# Single replacements in an antibody Fv directed at ribosomal protein bS20

The target is bS20 from Thermodesulfobacteriota, a protein of the small ribosomal subunit. Its site is largely helical and rich in lysine, with aliphatic side chains and glutamates among the positive charges.

Target sequence: MPQHKSAEKELRQSERRRLRNRTFKSRVKTEIKKFLSLLENNDLDAAERQLRVAQSLLQKGVSKGIFHKNKAGNKISELFSKLNQAKIKTSVQTVAEA

Starting Fv: VH: QVQLQQSGPRLVRPSQTLSLTCAISGDSVSSSSAGWSWIRQSPSRGLEWLGRTLYFYGWDNKYAVSVESRITVNPDTSRNQFTLQLNSVTPEDTALYYCARDPGALYLGGYFDYWGQGTLVTVSS VL: QSALTQPASVSGSPGQSITISCTGTSSDDDDYDEVHWYQQHPDKAPKVLLYEDSKRPSGVSSRFSGSKSGNTASLTISGLQAEDQADYHCQSSLISGIVVFGGGTKLTVL

Backbone model:
């Protein structure tokens, strides 16, 4: 088979991969925005469940080669830190008022 | 209506710290509805975002990779303002500096709806 | 490296339509969020012209419109007027939260 056919196949596969990765990254952004919205509304139980969804997608993106492990890990850590800050602030507020 | 008023020196010597202040009226620096950014502009690099501060269950600062080792953005809730400190400046830091409000900062993809008047800072011996 | 590429300059005659492009140049690791556009007259701060690809703030003429297809956002100015002569900047963000501006486009009205 000519080398020209192999190069065309590699180009098509590269373009499909690029589109899939962009679509996946867009989904990750959407799920992170949902988590942040739940935190803004102080719905901590729903926020924690949504954080697990975002975490799962970020980890899947690492497995698919879409994200670097360290960048995904840093983002996951950032999101958990925000949830923990919200939990601590709510707990401190309740004790101070009691 | 939101207004941003800048102040600070216009001439800074190399190796020193550039320090600018942005006073806010019509909004609060501690409001979770907006982030507060510094952006600079030069003929060679165009507009360049430097960093921001945002209050959301605590202060959350984010900086551009190019300056993250030298930059600090600090809120001051008692004066309703925020400051830029850029350490170890060189002539490449000569630029027109703006502060700006980002009402979408919490949601990762905001734009800047209000800007300060700009401060031209020259770094020169 | 992530970058937003704009033409350095564009020109048009009064009454014509012109389009300014803003194209994301990035590795497979990066993606740009929604694109925002700013108009900047000489000695003035940038002013938001369009946000979230195509939304116009109150007070911005309907002659300004925006669209996005793939990695390329477009600003279209119809019925070009002398006052439209300015610099135009596009801006977006990465998932990391880093903000990126395009290099800017100088529009000359002939």
């Amino acid at each position: 088979m000519p080398q020209h056919k192999s190069a065309e196949k590699e180009l098509r596969q590269s373009e499909r991969r690029r589109l899939r990765n962009r679509t996946f990254k867009s989904r990750v952004k959407t799920e992170i925005k949902k988590f942040l919205s739940l935190l803004e509304n102080n719905d901590l139980d729903a926020a924690e469940r949504q954080l697990r969804v975002a975490q799962s997608l970020l980890q899947k993106g690492v497995s698919k080669g879409i994200f670097h492990k360290n960048k995904a890990g840093n983002k996951i850590s950032e999101l958990f830190s925000k949830l923990n800050q919200a939990k601590i602030k709510t707990s401190v507020q309740t004790v101070a008022e009691a | 209506q939101v207004q941003l008023q800048q102040s600070g020196p216009r001439l800074v010597r190399p190796s020193q710290t550039l320090s600018l202040t942005c006073a806010i009226s019509g909004d609060s620096v501690s409001s979770s509805s907006a982030g507060w950014s510094w952006i600079r502009q030069s003929p060679s690099r165009g507009l360049e975002w430097l960093g921001r501060t945002l209050y959301f269950y605590g202060w959350d600062n984010k900086y551009a990779v190019s300056v993250e080792s030298r930059i600090t953005v600090n809120p001051d809730t008692s004066r309703n303002q925020f400051t830029l400190q850029l350490n170890s400046v060189t002539p490449e830091d000569t630029a027109l500096y703006y502060c700006a409000r980002d009402p979408g900062a919490l949601y990762l993809g905001g734009y800047f709806d209000y800007w300060g008047q700009g401060t031209l800072v020259t770094v020169s011996s | 490296q992530s970058a937003l590429t704009q033409p350095a300059s564009v020109s048009g005659s009064p009454g014509q339509s012109i389009t300014i492009s803003c194209t994301g140049t990035s590795s497979d690791d990066d993606d740009y969020d929604e694109v925002h556009w700013y108009q900047q007259h000489p000695d003035k701060a940038p002013k938001v012209l369009l946000y979230e690809d195509s939304k116009r703030p109150s007070g911005v003429s309907s002659r300004f419109s925006g669209s996005k297809s793939g990695n390329t956002a477009s600003l279209t100015i119809s019925g070009l007027q002398a006052e439209d002569q300015a610099d135009y900047h596009c801006q977006s963000s990465l998932i990391s939260g880093i903000v990126v501006f395009g290099g800017g486009t100088k529009l000359t009205v002939l």

Numbering is sequential along each chain. Binder residues are marked VH or VL, and unmarked residues belong to the target. All structures and outcomes are computed predictions, and none comes from an experiment. Each trial makes one replacement in the best design so far and is compared with that design.

## Trial 1: VL Asp28→Glu

The VL Asp28→Glu replacement seems to do nothing to predicted binding. This CDR-L1 aspartate hydrogen-bonds to Lys25 through its own backbone, whereas the longer glutamate has no consistent partner. Elsewhere, VH Phe56 gains contact with Leu36 and VH Tyr107 loses contact with Ser37, so the small shifts may cancel. The starting design is retained.

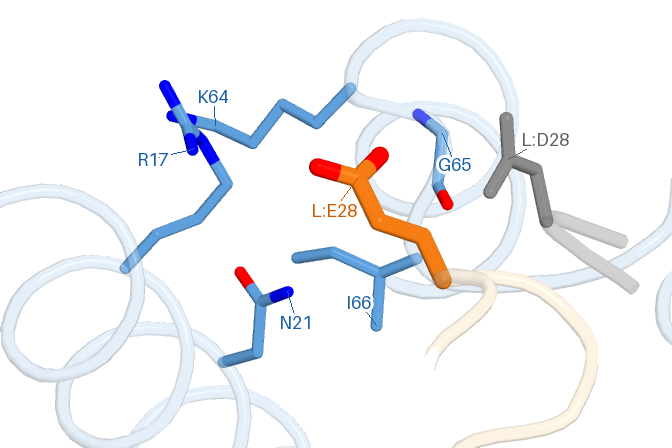
VL Asp28→Glu near Arg17, Asn21 and Ile66, with the earlier binder superposed on the new pose (old side chain gray, new orange, target residues blue). Throughout, dashed lines are the polar contacts of just the one model drawn; some don't hold up in repeat predictions, and the text doesn't count them.

## Trial 2: VL Tyr32→Pro

The prediction classes VL Tyr32→Pro as affinity-enhancing. Neither residue at this CDR-L1 position touches the target consistently, but VL Ile95 now rests against Ile32. Proline restricts the backbone and may alter how the neighboring loops sit, although the contacts do not establish a cause. The replacement is carried forward.

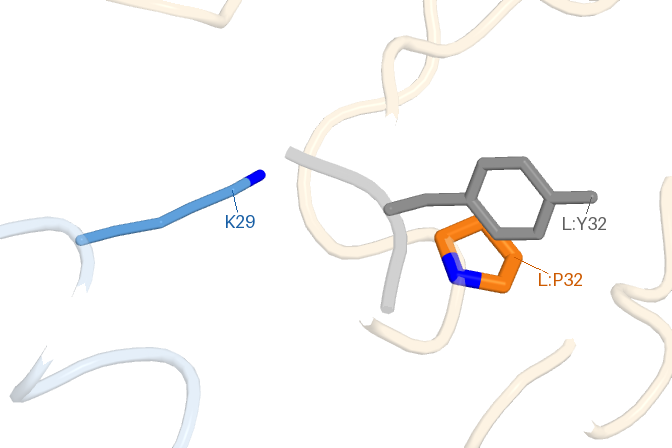
VL Tyr32→Pro, shown with target Lys29.

## Trial 3: VL Ile95→Gln

With VL Ile95→Gln, the binder is expected to bind less tightly. The CDR-L3 isoleucine lies against Ile32, and its backbone hydrogen-bonds to Lys75. The glutamine variant cannot be placed reliably on the target. A polar amide is probably a poor substitute for a hydrocarbon beside Ile32, and VL Ile95 is retained.

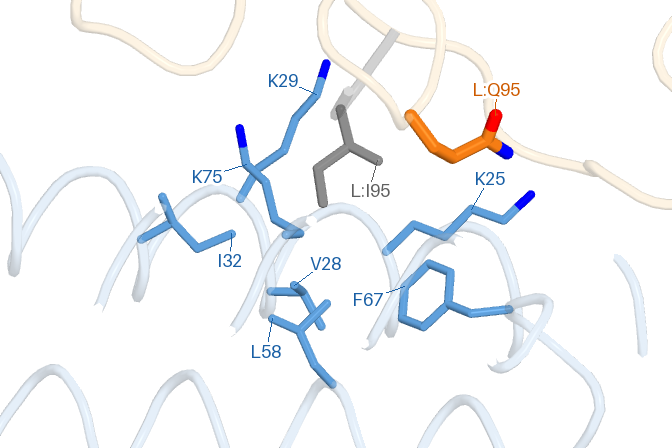
VL Ile95→Gln, superposed on the earlier pose among Val28, Ile32, Leu58 and Lys75.

## Trial 4: VH Phe56→Lys

The VH Phe56→Lys replacement seems to hurt predicted binding severely. In CDR-H2, the phenyl ring lies against Leu39 and Glu40, while the lysine variant has no dependable binding geometry. Lysine could in principle pair with Glu40, but the result suggests that ring packing matters more here than complementary charge. The replacement is discarded.

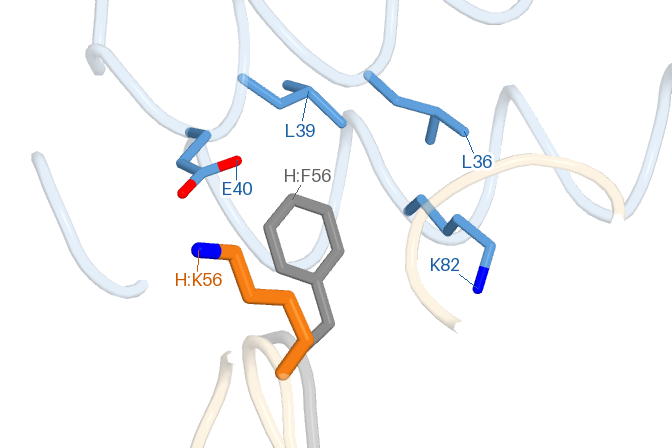
VH Phe56→Lys, shown with Leu36, Leu39, Glu40 and Lys82.

## Trial 5: VH Asp60→Gln

The VH Asp60→Gln variant is predicted to be affinity-reducing. The CDR-H2 aspartate forms a salt bridge with Lys82 while sitting close to the like charge of Glu78. Glutamine instead lies along Lys82 and hydrogen-bonds to it and to Gln85, and VL Asp33 gains a salt bridge with Lys29. The original ion pair appears to be worth more than these gains and the relief of repulsion together, and the aspartate stays.

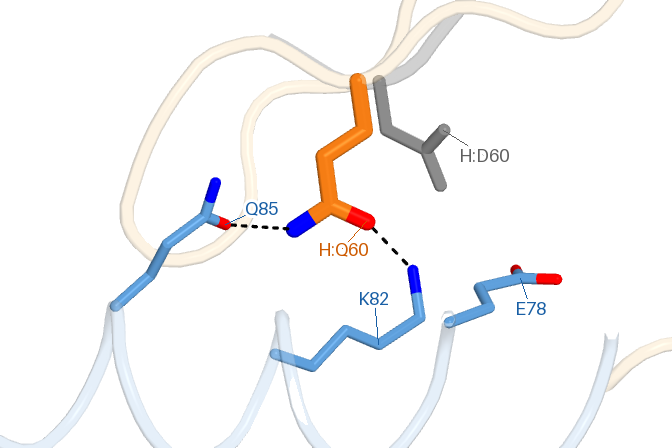
VH Asp60→Gln, shown with Glu78, Lys82 and Gln85.

## Trial 6: VH Phe56→Tyr

With VH Phe56→Tyr, the binder is expected to bind much less tightly. Tyrosine adds only a hydroxyl to the ring that meets Leu39 and Glu40, yet the arrangement of the complex becomes uncertain. The hydroxyl may lack room or be costly to bury. Taken with the lysine result, this suggests a close-fitting position that disfavors polar ends, and phenylalanine is kept.

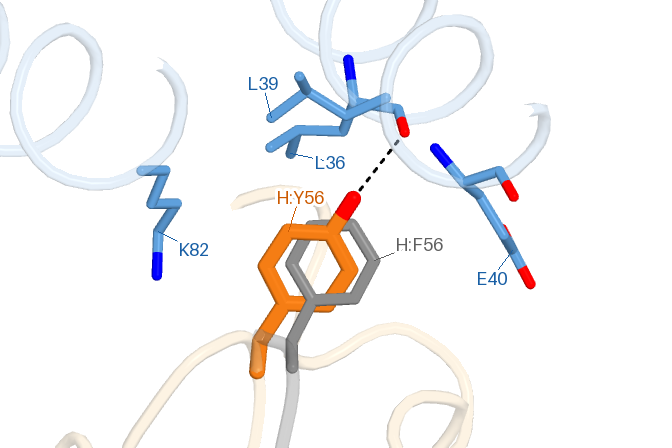
VH Phe56→Tyr, shown with Leu36, Leu39, Glu40 and Lys82.

## Trial 7: VH Tyr107→Pro

In the prediction, VH Tyr107→Pro seems to hurt greatly. This CDR-H3 tyrosine spreads across Lys33, Leu36 and Ser37 and hydrogen-bonds to Glu40. With proline, no trustworthy placement emerges. Proline supplies neither the broad aromatic surface nor the hydroxyl, and it may also distort the loop. The replacement is not adopted.

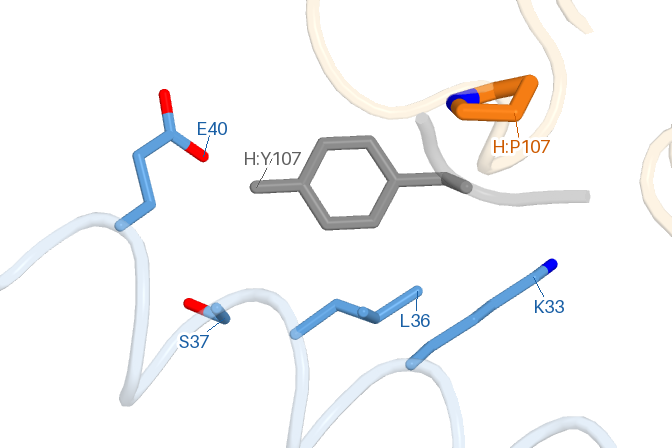
VH Tyr107→Pro, shown with Lys33, Leu36, Ser37 and Glu40.

## Trial 8: VL Ser93→Asp

The computed classification of VL Ser93→Asp is affinity-reducing. The CDR-L3 serine only grazes Lys29, and the aspartate variant is positioned too uncertainly for its contacts to explain the loss. A nearby lysine is apparently not enough to make an added acid favorable. Serine is retained.

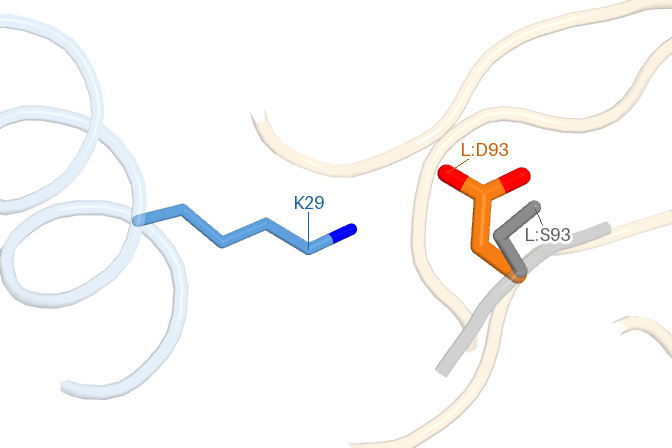
VL Ser93→Asp, superposed on the earlier pose beside Lys29.

## Trial 9: VL Asp28→Glu

With VL Asp28→Glu, now in the presence of VL Pro32, the binder is expected to bind about as tightly. The aspartate makes only glancing contact with Ile66 and Lys71, and the glutamate merely brushes Lys25, Ile66 and Phe67. As in trial 1, the position seems too peripheral for the length of the acid to matter. The best design so far is unchanged.

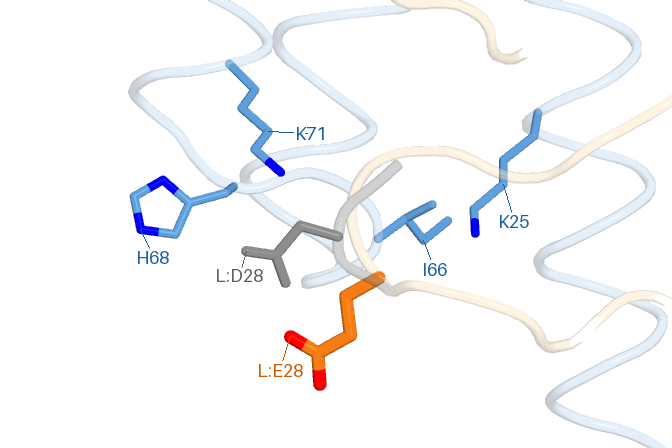
VL Asp28→Glu, shown with Lys25, Ile66, His68 and Lys71.

## Trial 10: VL Asp29→Pro

The VL Asp29→Pro replacement seems to hurt modelled affinity. This CDR-L1 aspartate lies against Lys71 and forms a salt bridge with it. Proline instead contacts Phe67 and His68, with a hydrogen bond from its backbone to Lys25. Meanwhile, VL Asp31 loses its salt bridge with Lys25, and VL Ile95 no longer meets Ile32. The new contacts probably fail to repay these losses, and the aspartate is kept.

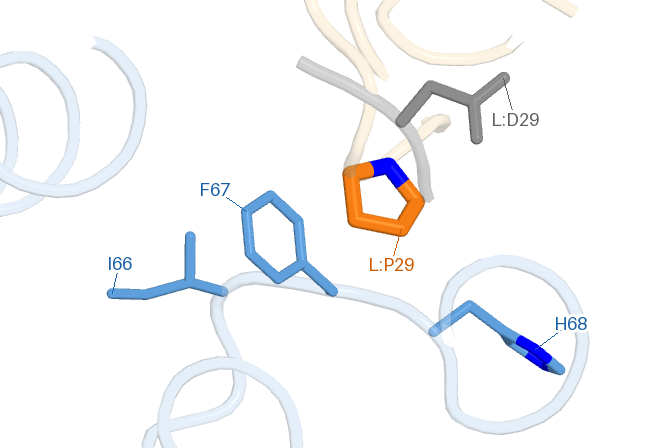
VL Asp29→Pro near Ile66, Phe67 and His68, with the earlier binder superposed on the new pose.

## Trial 11: VL Ile95→Phe

The VL Ile95→Phe variant is predicted to be affinity-enhancing. Phenylalanine preserves the contact with Ile32 and the backbone hydrogen bond to Lys75, and extends the packing to Val28, Lys29, Leu58 and Lys75. The larger ring plausibly fills a patch formed by aliphatic residues and the hydrocarbon stems of the lysines. That reading also fits the loss with polar glutamine. The replacement is carried forward alongside VL Pro32.

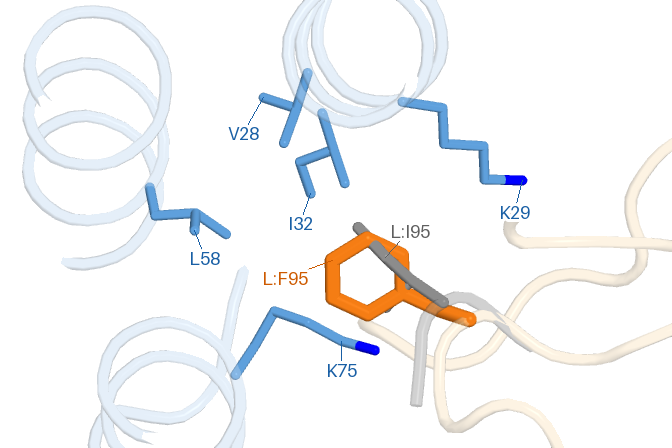
VL Ile95→Phe, shown with Val28, Lys29, Ile32, Leu58 and Lys75.

## Trial 12: VH Tyr107→Gly

With VH Tyr107→Gly, the binder is expected to bind less tightly. Glycine retains none of the tyrosine's contacts with Lys33, Leu36, Ser37 and Glu40. The adjacent VH Leu106 picks up Leu36, perhaps compensating in part, while VL Asp29 loses contact with Phe67. Since flexible glycine and rigid proline both fare worse, the tyrosine side chain itself probably matters, and it stays.

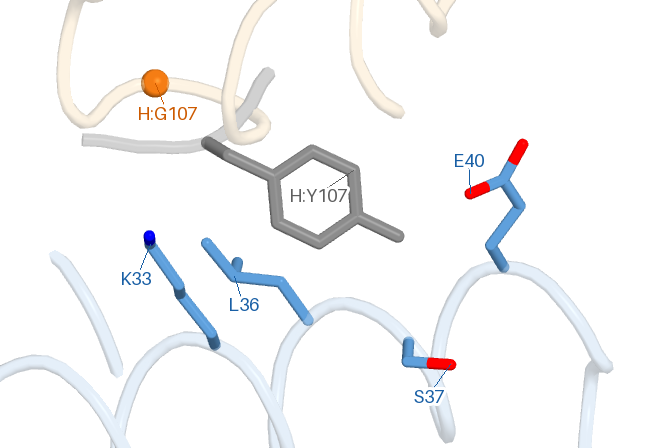
VH Tyr107→Gly, shown with Lys33, Leu36, Ser37 and Glu40.

## Trial 13: VH Ala34→Val

The VH Ala34→Val replacement seems to help predicted binding. Neither side chain at this CDR-H1 position has a stable target partner, but other contacts shift. VH Ser33 gains a hydrogen bond to Glu40, and VH Leu106 settles against Leu36 and Lys82. Packing is lost between VH Tyr57 and Leu39 and between VH Leu108 and Ile32. The bulkier valine may act indirectly by adjusting the VH loops, and it is carried forward.

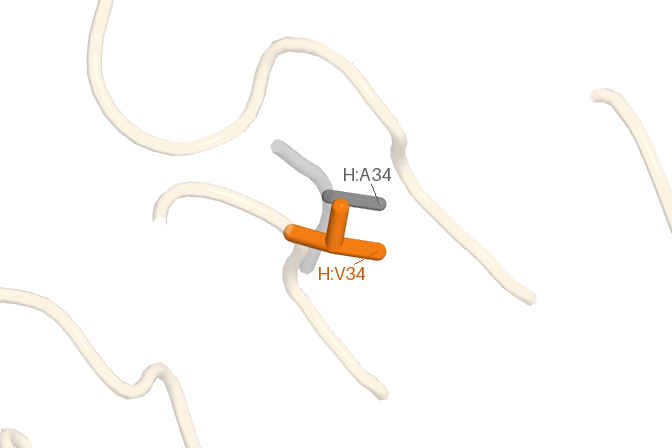
VH Ala34→Val, with no target residue near enough to draw.

## Trial 14: VH Gly104→Ser

The prediction classes VH Gly104→Ser as affinity-neutral. Neither residue engages the target consistently, so CDR-H3 seems to accommodate a small side chain here without benefit. The best design so far keeps glycine.

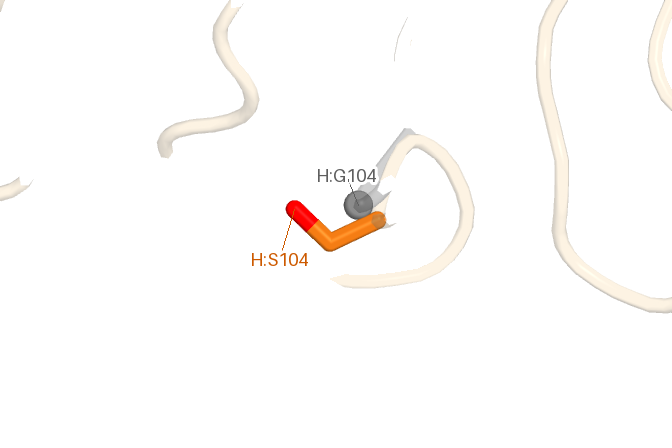
VH Gly104→Ser, with no target residue in range.

## Trial 15: VL Pro32→Tyr

With VL Pro32→Tyr, which restores the starting residue, the binder is expected to bind about as tightly. Both residues only skim Lys29, and the neighboring VL Asp33 loses its packing against that lysine. The advantage of proline in trial 2 may therefore depend on context, fading once VL Phe95 and VH Val34 are present. Proline remains in place.

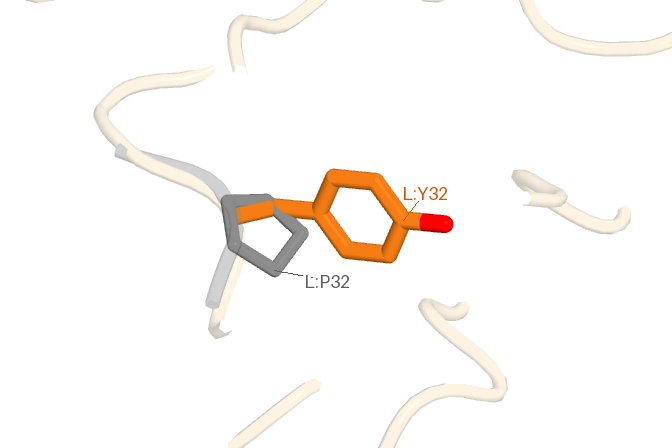
VL Pro32→Tyr, with no target residue close enough to show.

## VH Ala34→Val/VL Tyr32→Pro/VL Ile95→Phe

The best design overall is that of trial 13, which combines these three replacements. Its predicted binding is far better than that of the start, and its interface is modelled with moderate confidence.

Final Fv: VH: QVQLQQSGPRLVRPSQTLSLTCAISGDSVSSSSVGWSWIRQSPSRGLEWLGRTLYFYGWDNKYAVSVESRITVNPDTSRNQFTLQLNSVTPEDTALYYCARDPGALYLGGYFDYWGQGTLVTVSS VL: QSALTQPASVSGSPGQSITISCTGTSSDDDDPDEVHWYQQHPDKAPKVLLYEDSKRPSGVSSRFSGSKSGNTASLTISGLQAEDQADYHCQSSLFSGIVVFGGGTKLTVL

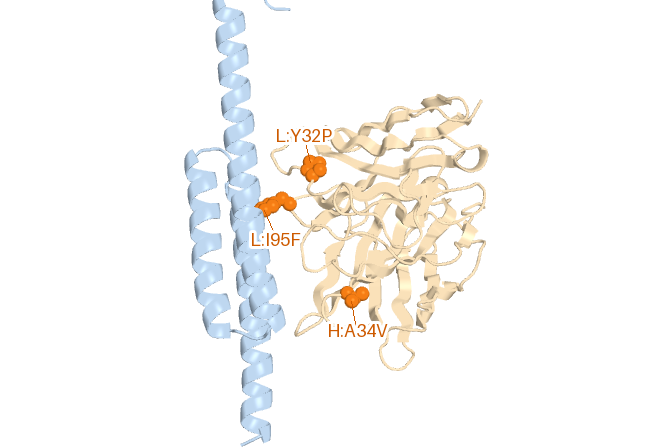
The final complex, with the target pale blue, the binder pale orange and the side chains that differ from the start as orange spheres.

The predictions favor aromatic side chains against the target's helices. VL Phe95 covers the patch around Val28, Ile32 and Leu58, VH Phe56 presents a nonpolar ring to Leu39 and Glu40, and VH Tyr107 combines broad packing with a hydrogen bond to Glu40. VH Tyr55 and VH Tyr57 add contacts around Lys89, although neither is varied here.

Around these rings, the predictions favor acids that pair directly with lysines, notably VH Asp60 with Lys82 and VL Asp29 with Lys71. Further salt bridges, untested by replacement, link VL Asp31 to Lys25, VL Asp33 to Lys29 and Lys33, and VH Lys62 to Glu78. Away from direct contact, valine is preferred to alanine at VH position 34.

The predictions disfavor polar replacements at VH Phe56 or VL position 95, removal of the VH Tyr107 ring, exchange of paired aspartates for neutral residues, and an added aspartate at VL position 93, despite the lysine nearby.